The target was a bacterial DUF5659 domain-containing protein, possibly a single domain of it.

Target sequence: MRKDVTSLFETSSLPLAGAIICSGISLDSVVKNPDGKSVFIFDRSNNPGLDQVIQDFWKKSLRTEPNAFWEAIRFLKSRIYGG

Starting antibody Fv, with the heavy chain (HC) and light chain (LC) each numbered sequentially: VH: QVQLVQSGAEVKKPGSSVKVSCKASGGSVSIGPVSWVRQAPGQGLEWMGWIFSIFDLKNYAQKFQGRVIITADESSNTAYMELNSLKSEDTAVYYCAKDELTEEELFSTDPAPKSQIWGQGTMVTVSS VL: DIVLTQTPLSLPVSLGDQASISCRSSQSPLDSDGYSYIHWYLQKPGQSPKLLIYKVSDRASGVPDRFSGSGSGTDFTLKISRVEAEDLGVYFCSQTINGPTITFGAGTKLELK

In silico complex, binder last:
């Protein structure tokens, strides 16, 4: 059992979560906040490149293949709508 | 500003199929979920399924799995609900309802409906 | 399989009364990620349903503030602080649940005494 919650990264940004998935980092889980917003969880402990992807995304230097990005977005939307 | 206009009333025999259309104007049928809900005479509301066509998502209520097909045609801006193997208990008013999403809400992780527009309803009567 | 139970099924009122309608979900949201979200609809005679309240307590656009929603867990309430003639009709609760299914309550008819 992993007890170090500092290894988790949370985001409700669909574009950021999609970019992380396109970079080869698997979604750990989806949780729903009390306000109904879905939050995507990623685990740093098995994904040492995660913080670099996040940084590159905000610096607007991250590059993704367009179809892979769209498929990641569709996947995340499917998790939001229970599909 | 979005409006939904449904096709006219239909009378059908048991065992046949019906396809009800729901034409959107003032907004795209593909932007936001379109749900189908029916109401038998004197009865409550029964959800059948929905389609969110821009993301290629659809879901059906378990009761209707195998009998219902929900589609959308972007070129005509129209959603469709087809119900097969009709029985007398399928006699009902069939409604389409569309969530109105802003561009910002389209990429939100919050699926809750904040604004919905409903069609006028389509009476389908199944009689022998 | 989630069932929404509305009480009462019929609610006779006089204009100006307070009204309170209850919706109870058959399954606790604590064991699942998806069904804490109750929505309320009004269907006036001869009309399509209209969304009143979403996400338990948020009023849809154009809905007067005499309508309020509350609740948590499995128990939810719609209140009308002062009933007006245009509030008469059938009220339905609905729930977005884990998975693709939406469920409706059987309805509560708000009608004059």
């Amino acid at each position: 059992m992993r007890k170090d919650v500092t290894s988790l990264f949370e985001t409700s940004s669909l574009p950021l979560a999609g970019a992380i998935i396109c970079s080869g980092i698997s979604l750990d889980s989806v949780v729903k906040n009390p306000d109904g917003k879905s939050v995507f969880i990623f685990d740093r402990s098995n994904n040492p490149g995660l913080d670099q992807v996040i940084q590159d995304f905000w610096k607007k230097s991250l590059r993704t293949e367009p179809n892979a990005f769209w498929e990641a977005i569709r996947f995340l939307k499917s998790r939001i709508y229970g599909g | 500003q979005v409006q939904l206009v449904q096709s006219g009333a239909e009378v059908k025999k048991p065992g046949s199929s019906v396809k009800v259309s729901c034409k959107a104007s003032g907004g795209s049928v593909s932007i936001g979920p379109v749900s189908w809900v029916r109401q038998a005479p004197g009865q409550g509301l029964e959800w059948m399924g929905w389609i969110f066509s821009i993301f290629d998502l659809k879901n059906y209520a378990q009761k209707f799995q195998g009998r219902v097909i929900i589609t959308a045609d972007e070129s005509s801006n129209t959603a469709y609900m087809e119900l097969n193997s009709l029985k007398s208990e399928d006699t009902a008013v069939y409604y389409c309802a569309k969530d109105e999403l802003t561009e910002e809400e389209l990429f939100s992780t919050d699926p809750a409906p904040k604004s919905q527009i409903w069609g006028q309803g389509t009476m389908v009567t199944v009689s022998s | 399989d989630i069932v929404l139970t509305q009480t009462p099924l019929s609610l006779p009122v006089s204009l100006g009364d307070q009204a309170s309608i209850s919706c109870r979900s058959s399954q606790s949201p604590l064991d699942s990620d998806g069904y804490s979200y109750i929505h309320w609809y009004l269907q006036k005679p001869g009309q399509s349903p209209k969304l009143l309240i979403y996400k338990v307590s948020d009023r849809a656009s154009g809905v007067p503030d005499r309508f309020s929603g509350s609740g948590s867990g499995t128990d939810f309430t719609l209140k009308i602080s002062r009933v007006e003639a245009e509030d008469l009709g059938v009220y339905f609760c609905s729930q977005t649940i884990n998975g693709p299914t939406i469920t409706f309550g059987a309805g509560t008819k708000l009608e004059l005494k």

All structures and changes in binding described here were computed, and none was measured.

## Variant 1

The changes were HC Phe52Val + Asn59Leu, both in CDR-H2. Phe52 had rested against the target's helical Tyr81, and Asn59 had grazed its Gly83. The pair was predicted to weaken binding, and the starting design remained the parent sequence. No reliable pose emerged, but valine may have been too short to replace the ring beside Tyr81.

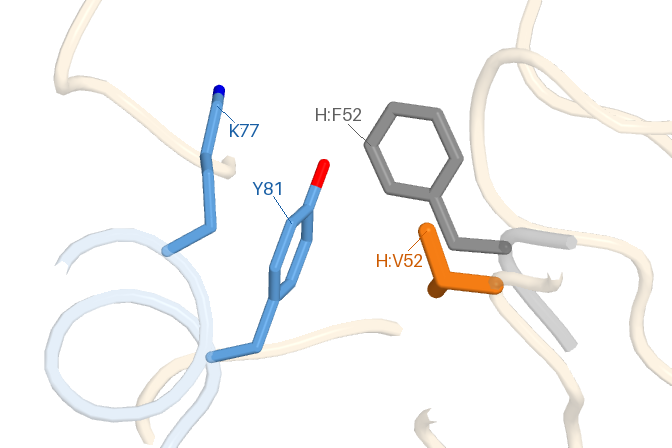
HC Phe52Val near target Lys77 and Tyr81, with the old side chain in gray, the new one in orange and target residues in blue. Throughout, dashed lines are the polar contacts of just the one model drawn; a bond that most other predictions lack is treated as absent in the text.

## Variant 2

HC Leu106Gly + Pro111Asn altered CDR-H3, where the Leu106 backbone had hydrogen-bonded to target Lys77 and Pro111 had lain against target Ile80 and Tyr81. The calculation disfavored the variant, and it was dropped. Its placement was uncertain. Adding glycine and removing proline could both have loosened the loop.

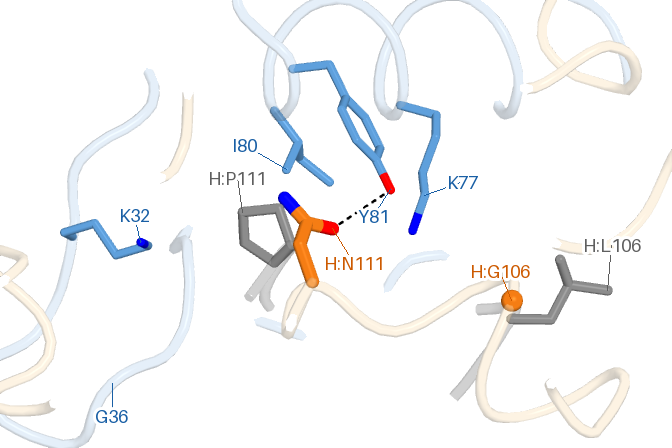
HC Leu106Gly + Pro111Asn with target Lys77, Ile80 and Tyr81.

## Variant 3

In HC Ile31Leu + Phe107Leu, the CDR-H1 isoleucine had made no consistent contact, while Phe107 in CDR-H3 had touched target Leu14. The modelled interface deteriorated, so the parent sequence stayed. No dependable pose was found, though leucine would offer Leu14 less nonpolar surface than a ring.

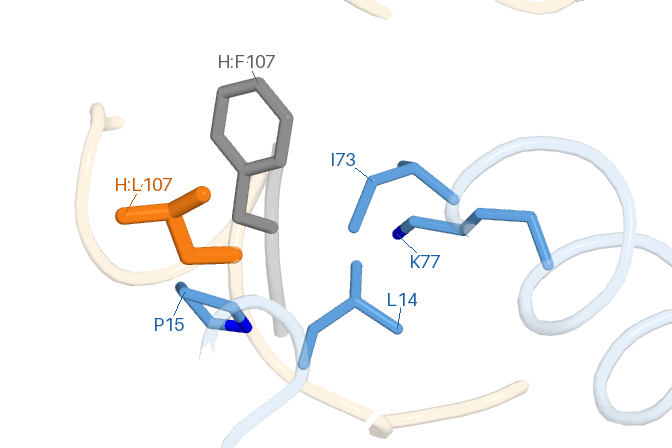
HC Phe107Leu with target Leu14, Pro15, Ile73 and Lys77.

## Variant 4

HC Phe52Asp + Glu105Tyr replaced the ring beside target Tyr81 and a CDR-H3 glutamate that had brushed target Lys77. Predicted binding weakened, and neither change was kept. The variant could not be placed with confidence. Aspartate probably suited the tyrosine ring poorly, and losing a negative charge near Lys77 may also have mattered.

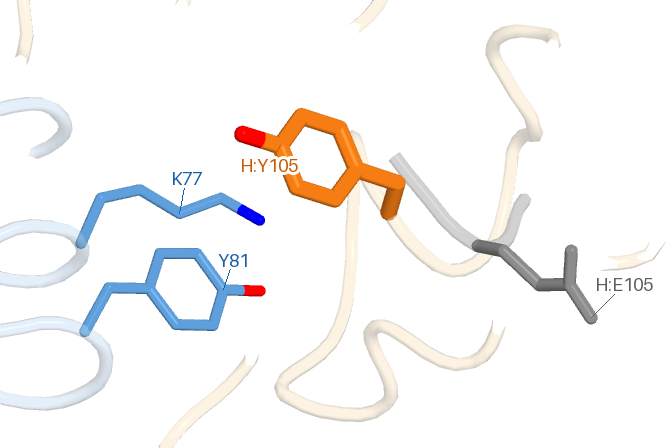
HC Glu105Tyr with target Lys77 and Tyr81.

## Variant 5

HC Leu106Phe + Phe107Trp enlarged the neighboring residues that had met target Lys77 and Leu14, respectively. This was predicted to strengthen binding, and the variant became the parent sequence. Phe106 kept the backbone hydrogen bond, while Trp107 reached beyond Leu14 to target Pro15 and Ile73. LC Asn98 also gained a hydrogen bond to target Lys32. The indole plausibly covered the nonpolar helical patch more fully, although neither change was tested alone.

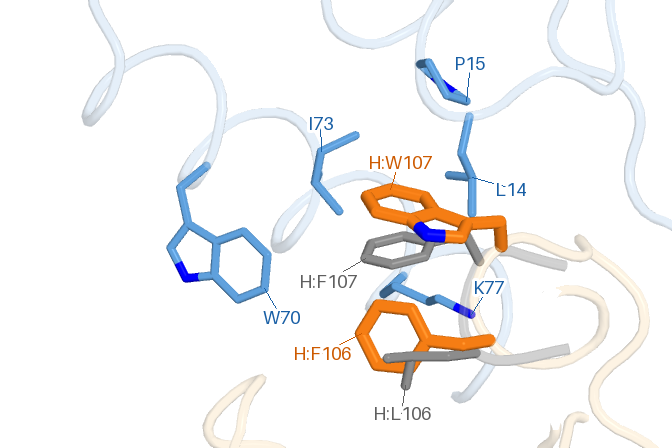
HC Leu106Phe + Phe107Trp with target Leu14, Pro15, Trp70, Ile73 and Lys77.

## Variant 6

LC Tyr35Phe + Tyr37Phe removed two hydroxyls from CDR-L1. Tyr35 had lain along target Lys32, Asn33 and Pro34. Tyr37 had touched target Asp35 and Gly36 and hydrogen-bonded to the backbone from Pro34 to Gly36. The calculation favored the pair, and both were carried forward. Phe35 kept the same neighbors, while Phe37 retained Gly36 but lost the hydrogen bonds. The contacts did not explain the gain, though burying the rings may have cost less without their hydroxyls.

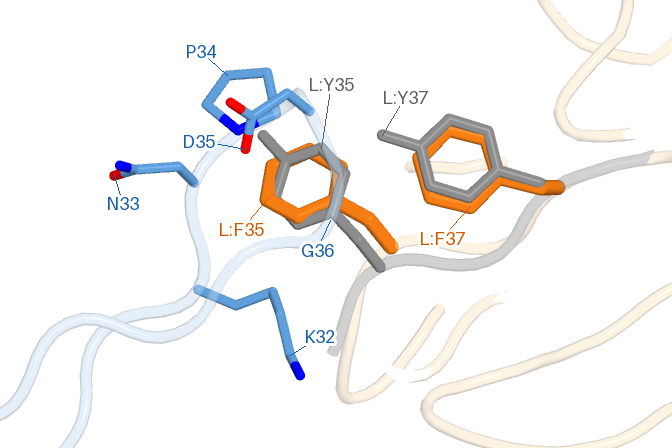
LC Tyr35Phe + Tyr37Phe beside the target stretch from Lys32 to Gly36.

## Variant 7

The changes were HC Asp56Glu + Thr109Asp. Asp56 in CDR-H2 had formed a salt bridge with target Arg74. Thr109 in CDR-H3 had nestled among target Ser12, Ser38, Phe40 and Ile80, bonding to the Ser38 backbone through both its main chain and its hydroxyl. The modelled interface deteriorated sharply, and the variant was discarded. No trustworthy pose remained. A charge beside Phe40 and Ile80 was probably costly, and the longer glutamate may have disturbed the salt bridge.

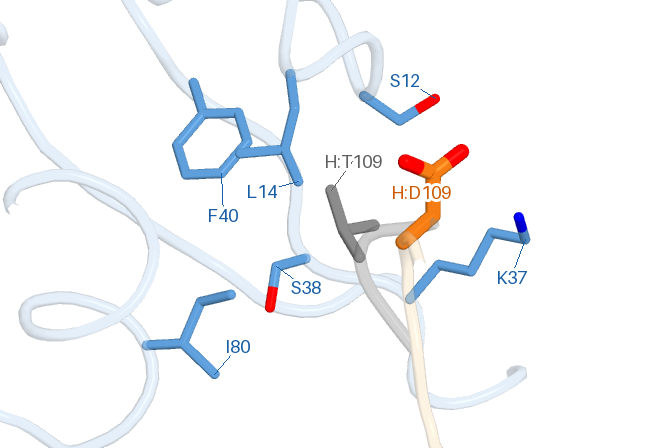
HC Thr109Asp with target Ser12, Ser38, Phe40 and Ile80.

## Variant 8

HC Phe55Met + Phe106Tyr altered a CDR-H2 ring spanning target Trp70, Ile73, Arg74 and Lys77, and the CDR-H3 residue whose backbone bonded to Lys77. Binding was predicted to weaken greatly, and the parent sequence stood. With no reliable pose, the cause was unclear. Flexible methionine may have covered the helix less well, or the added hydroxyl may have fitted poorly.

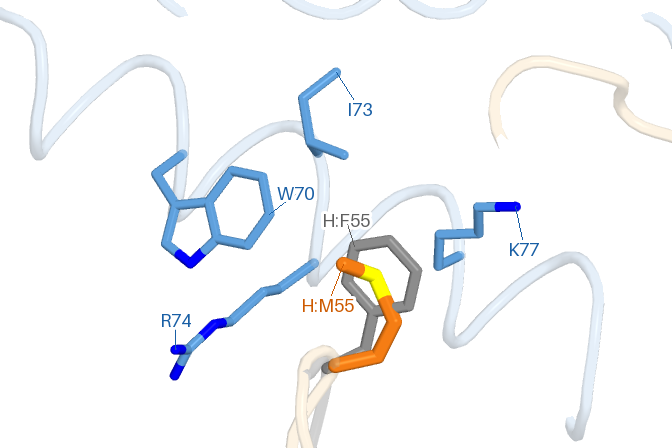
HC Phe55Met with target Trp70, Ile73, Arg74 and Lys77.

## Variant 9

In HC Ile54Leu + Ser108Trp, the CDR-H2 isoleucine had touched target Trp70, and the CDR-H3 serine had bonded to target Lys77 through its backbone. The calculation strongly disfavored the variant, which was set aside. Its pose was unresolved, but crowding by tryptophan seemed a likelier cause than the exchange of isomers.

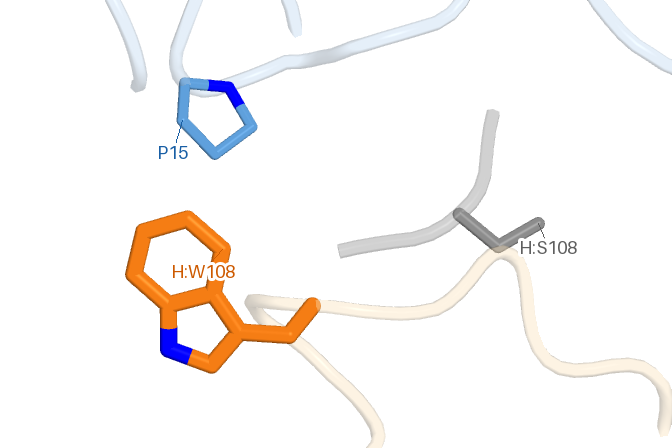
HC Ser108Trp near target Pro15, with the variant laid onto the earlier design's pose.

## Variant 10

HC Asp99Glu + Trp107Phe changed a CDR-H3 aspartate with no persistent contact and the tryptophan covering target Leu14, Pro15 and Ile73. Predicted binding weakened, so the parent sequence was retained. Glu99 also stayed clear of the target, and Phe107 only skimmed Leu14. This supported the inference that the patch suited the larger ring.

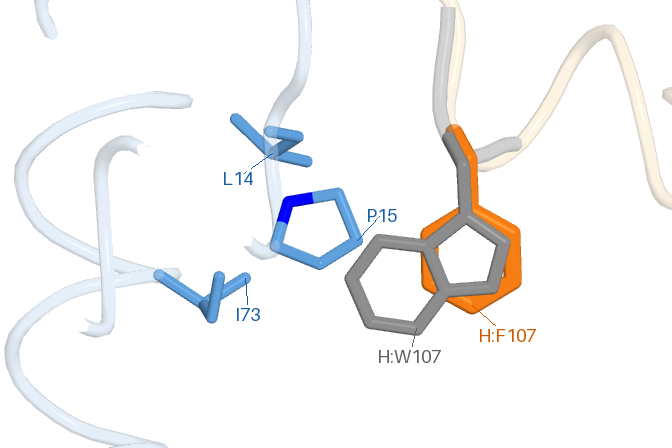
HC Trp107Phe with target Leu14, Pro15 and Ile73.

## Variant 11

HC Leu101Met + Glu105Asp fell in CDR-H3, where Leu101 had lacked a regular partner and Glu105 had brushed target Lys77. The modelled interface improved, and this became the parent sequence. Met101 just reached target Tyr81, and Asp105 remained marginally in touch with Lys77. Such faint contacts did not account for the gain, which may have reflected the loop's shape.

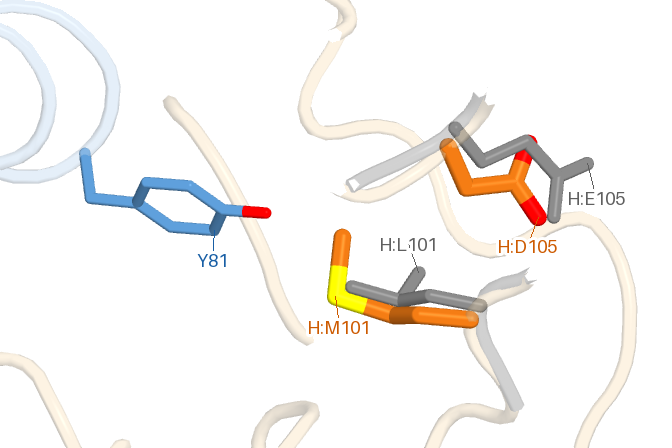
HC Leu101Met + Glu105Asp with target Tyr81.

## Variant 12

LC Phe37Met + Val56Ile replaced the ring against target Asp35 and Gly36 and a CDR-L2 valine with no lasting contact. Predicted binding was essentially unchanged, and the parent sequence was kept. Met37 merely grazed target Pro34, and Ile56 found no partner. The ring at LC 37 appeared dispensable.

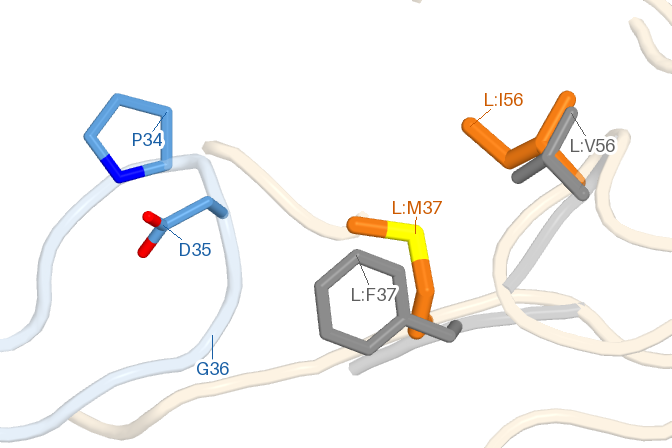
LC Phe37Met + Val56Ile with target Pro34, Asp35 and Gly36.

## Variant 13

The changes were HC Phe106Gly + LC Phe35Trp. In the current parent sequence, Phe106 touched target Trp70 besides bonding to Lys77, and Phe35 lay across target Lys32, Gly36, Lys37 and Ser38. The variant was heavily disfavored by the calculation and went no further. Gly106 kept the backbone bond but lost Trp70, and Trp35 retained only Lys32. HC Leu57 shifted from target Tyr81 to Lys77, and LC Asn98 also left Tyr81. Lost packing in both chains was the likely cause.

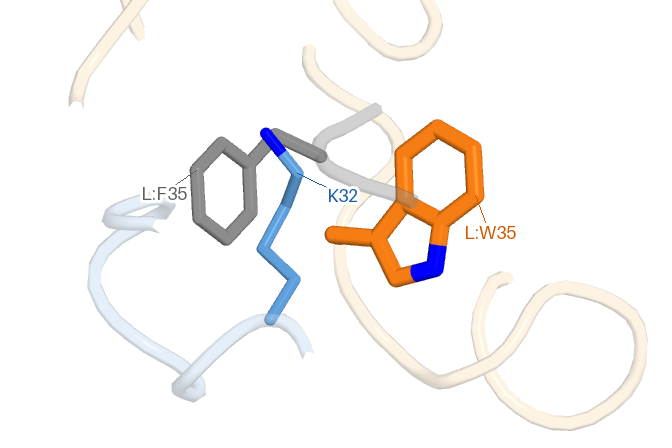
LC Phe35Trp beside target Lys32, with the old binder laid onto the new pose.

## Variant 14

HC Ile54Leu + LC Phe37Met revisited the residue against target Trp70 and the one against target Asp35 and Gly36. The modelled interface held about level, and the parent sequence stayed. Leu54 kept Trp70 and Met37 touched Asp35, although HC Leu57 and LC Asn98 left target Tyr81, and HC Ser108 lost its bond to Lys77. The apparent tolerance of Leu54 pointed further toward Ser108Trp as the problem in variant 9.

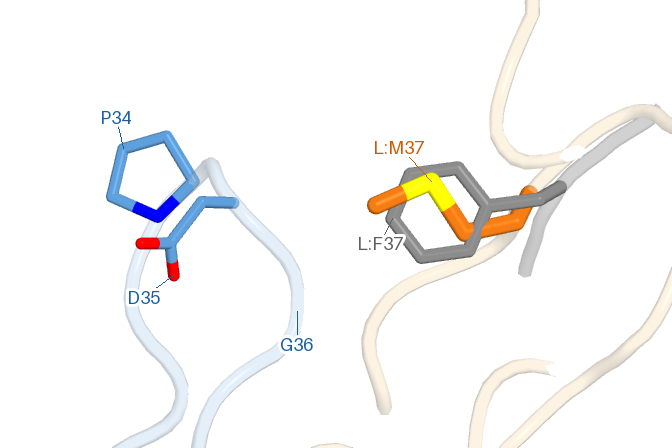
LC Phe37Met with target Pro34, Asp35 and Gly36.

## Variant 15

HC Ser108Phe + Asp110Glu enlarged the serine whose backbone bonded to target Lys77 and a CDR-H3 aspartate lying against target Gly36 and Lys37. A large loss of binding was predicted, and the variant was rejected. Phe108 kept the bond and reached target Ser13, while Glu110 made only glancing contact with Lys37. The extra bulk may have unsettled the loop's fit along the target strand.

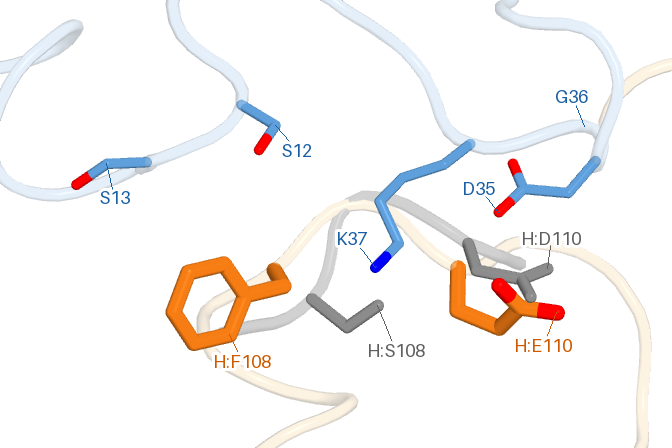
HC Ser108Phe + Asp110Glu with target Ser12, Ser13, Gly36 and Lys37.

## Variant 16

In HC Phe106Leu + LC Asn98Arg, Phe106 had contacted target Trp70 and Lys77, while Asn98 in CDR-L3 had hydrogen-bonded to target Lys32 and touched Tyr81. The calculation disfavored the pair, leaving the parent sequence in place. Leu106 kept only the backbone bond, and Arg98 had no stable partner. HC Ile54 also left Trp70, HC Leu57 moved from Tyr81 to Lys77, and HC Pro33 and Thr109 gained contacts with target Tyr81 and Ser38, respectively. Reduced cover of Trp70 and a positive charge near Lys32 could both have contributed.

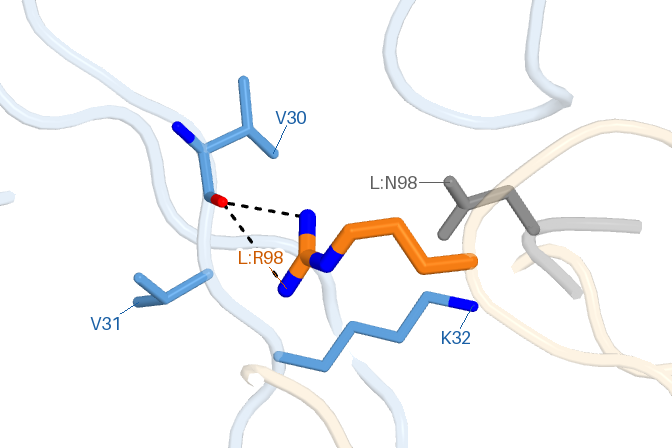
LC Asn98Arg near target Val30, Val31 and Lys32, with the old binder laid onto the new pose.

## Variant 17

HC Phe52Met + LC Asn98Lys altered two neighbors of target Tyr81, the second also bonded to target Lys32. The modelled interface deteriorated, and neither change was adopted. Met52 still met Tyr81, now joined by HC Pro33, but Lys98 lost both partners. Like arginine, lysine cannot accept a hydrogen bond from Lys32 and may have been repelled by it.

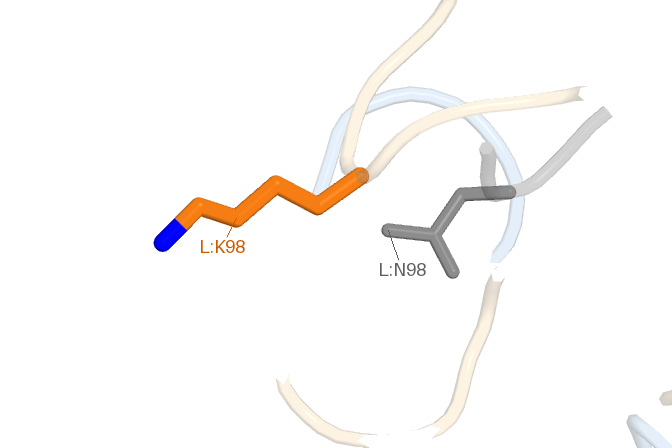
LC Asn98Lys, with the old binder laid onto the new pose and no target residue close enough to be drawn.

## Variant 18

HC Ser108Phe + LC Phe35Leu changed the serine bonded to target Lys77 and the ring across target Lys32, Gly36, Lys37 and Ser38. Binding was predicted to weaken markedly, and the parent sequence was retained. Phe108 preserved the backbone bond, and HC Thr109 gained one to Ser38, but Leu35 reached only Lys32 and Gly36. Both the bulk at HC 108 and the reduced strand coverage were plausible causes.

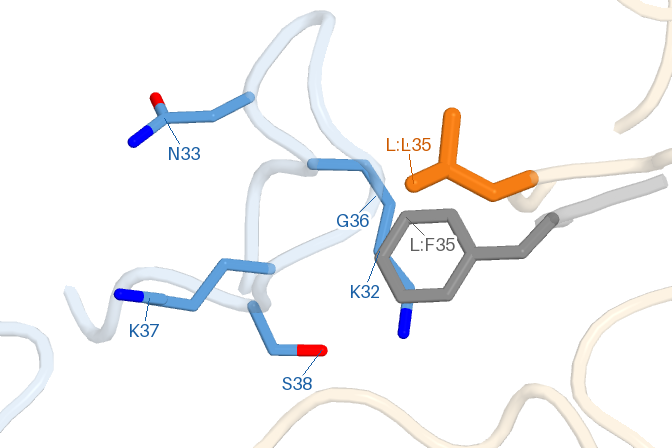
LC Phe35Leu with target Lys32, Asn33, Gly36, Lys37 and Ser38.

## Final design and the target's preferences

The best design was variant 11, which carried HC Leu101Met + Glu105Asp + Leu106Phe + Phe107Trp and LC Tyr35Phe + Tyr37Phe. It was predicted to bind far more strongly than the starting design, with moderate confidence in the modelled interface.

Final sequence: VH: QVQLVQSGAEVKKPGSSVKVSCKASGGSVSIGPVSWVRQAPGQGLEWMGWIFSIFDLKNYAQKFQGRVIITADESSNTAYMELNSLKSEDTAVYYCAKDEMTEEDFWSTDPAPKSQIWGQGTMVTVSS VL: DIVLTQTPLSLPVSLGDQASISCRSSQSPLDSDGFSFIHWYLQKPGQSPKLLIYKVSDRASGVPDRFSGSGSGTDFTLKISRVEAEDLGVYFCSQTINGPTITFGAGTKLELK

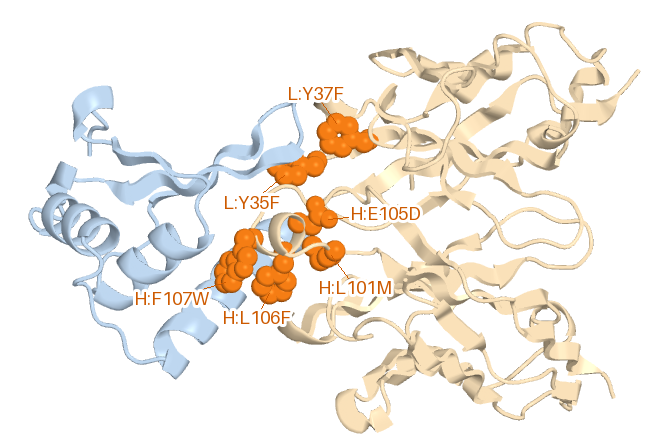
The final complex, with the target in pale blue, the binder in pale orange and side chains that differ from the start as orange spheres.

Because changes came in pairs, preferences at single positions remained inferences. On the target's helices, the predictions favored aromatic side chains: HC Trp107 over Leu14, Pro15 and Ile73, HC Phe55 and Phe106 against Trp70, and HC Phe52 against Tyr81. HC Trp50, Leu57 and Pro111 added nonpolar contact around Tyr81, and HC Asp56 paired with target Arg74.

Along the target's strands and their connecting loop, the predictions favored HC Thr109 bonded to the Ser38 backbone, the short HC Asp110 beside Gly36 and Lys37, LC Phe35 across the strands, and neutral LC Asn98 bonded to Lys32. LC Lys55, never varied, bonded to the target's Asp35 backbone. LC 37 tolerated phenylalanine or methionine, and HC 54 isoleucine or leucine.

The predictions argued against variants with a bulky ring in place of HC Ser108, a negative charge at HC 109, a positive charge at LC 98, tryptophan or leucine at LC 35, tyrosine at HC 106, or smaller side chains at the HC aromatic positions 52, 55, 106 and 107.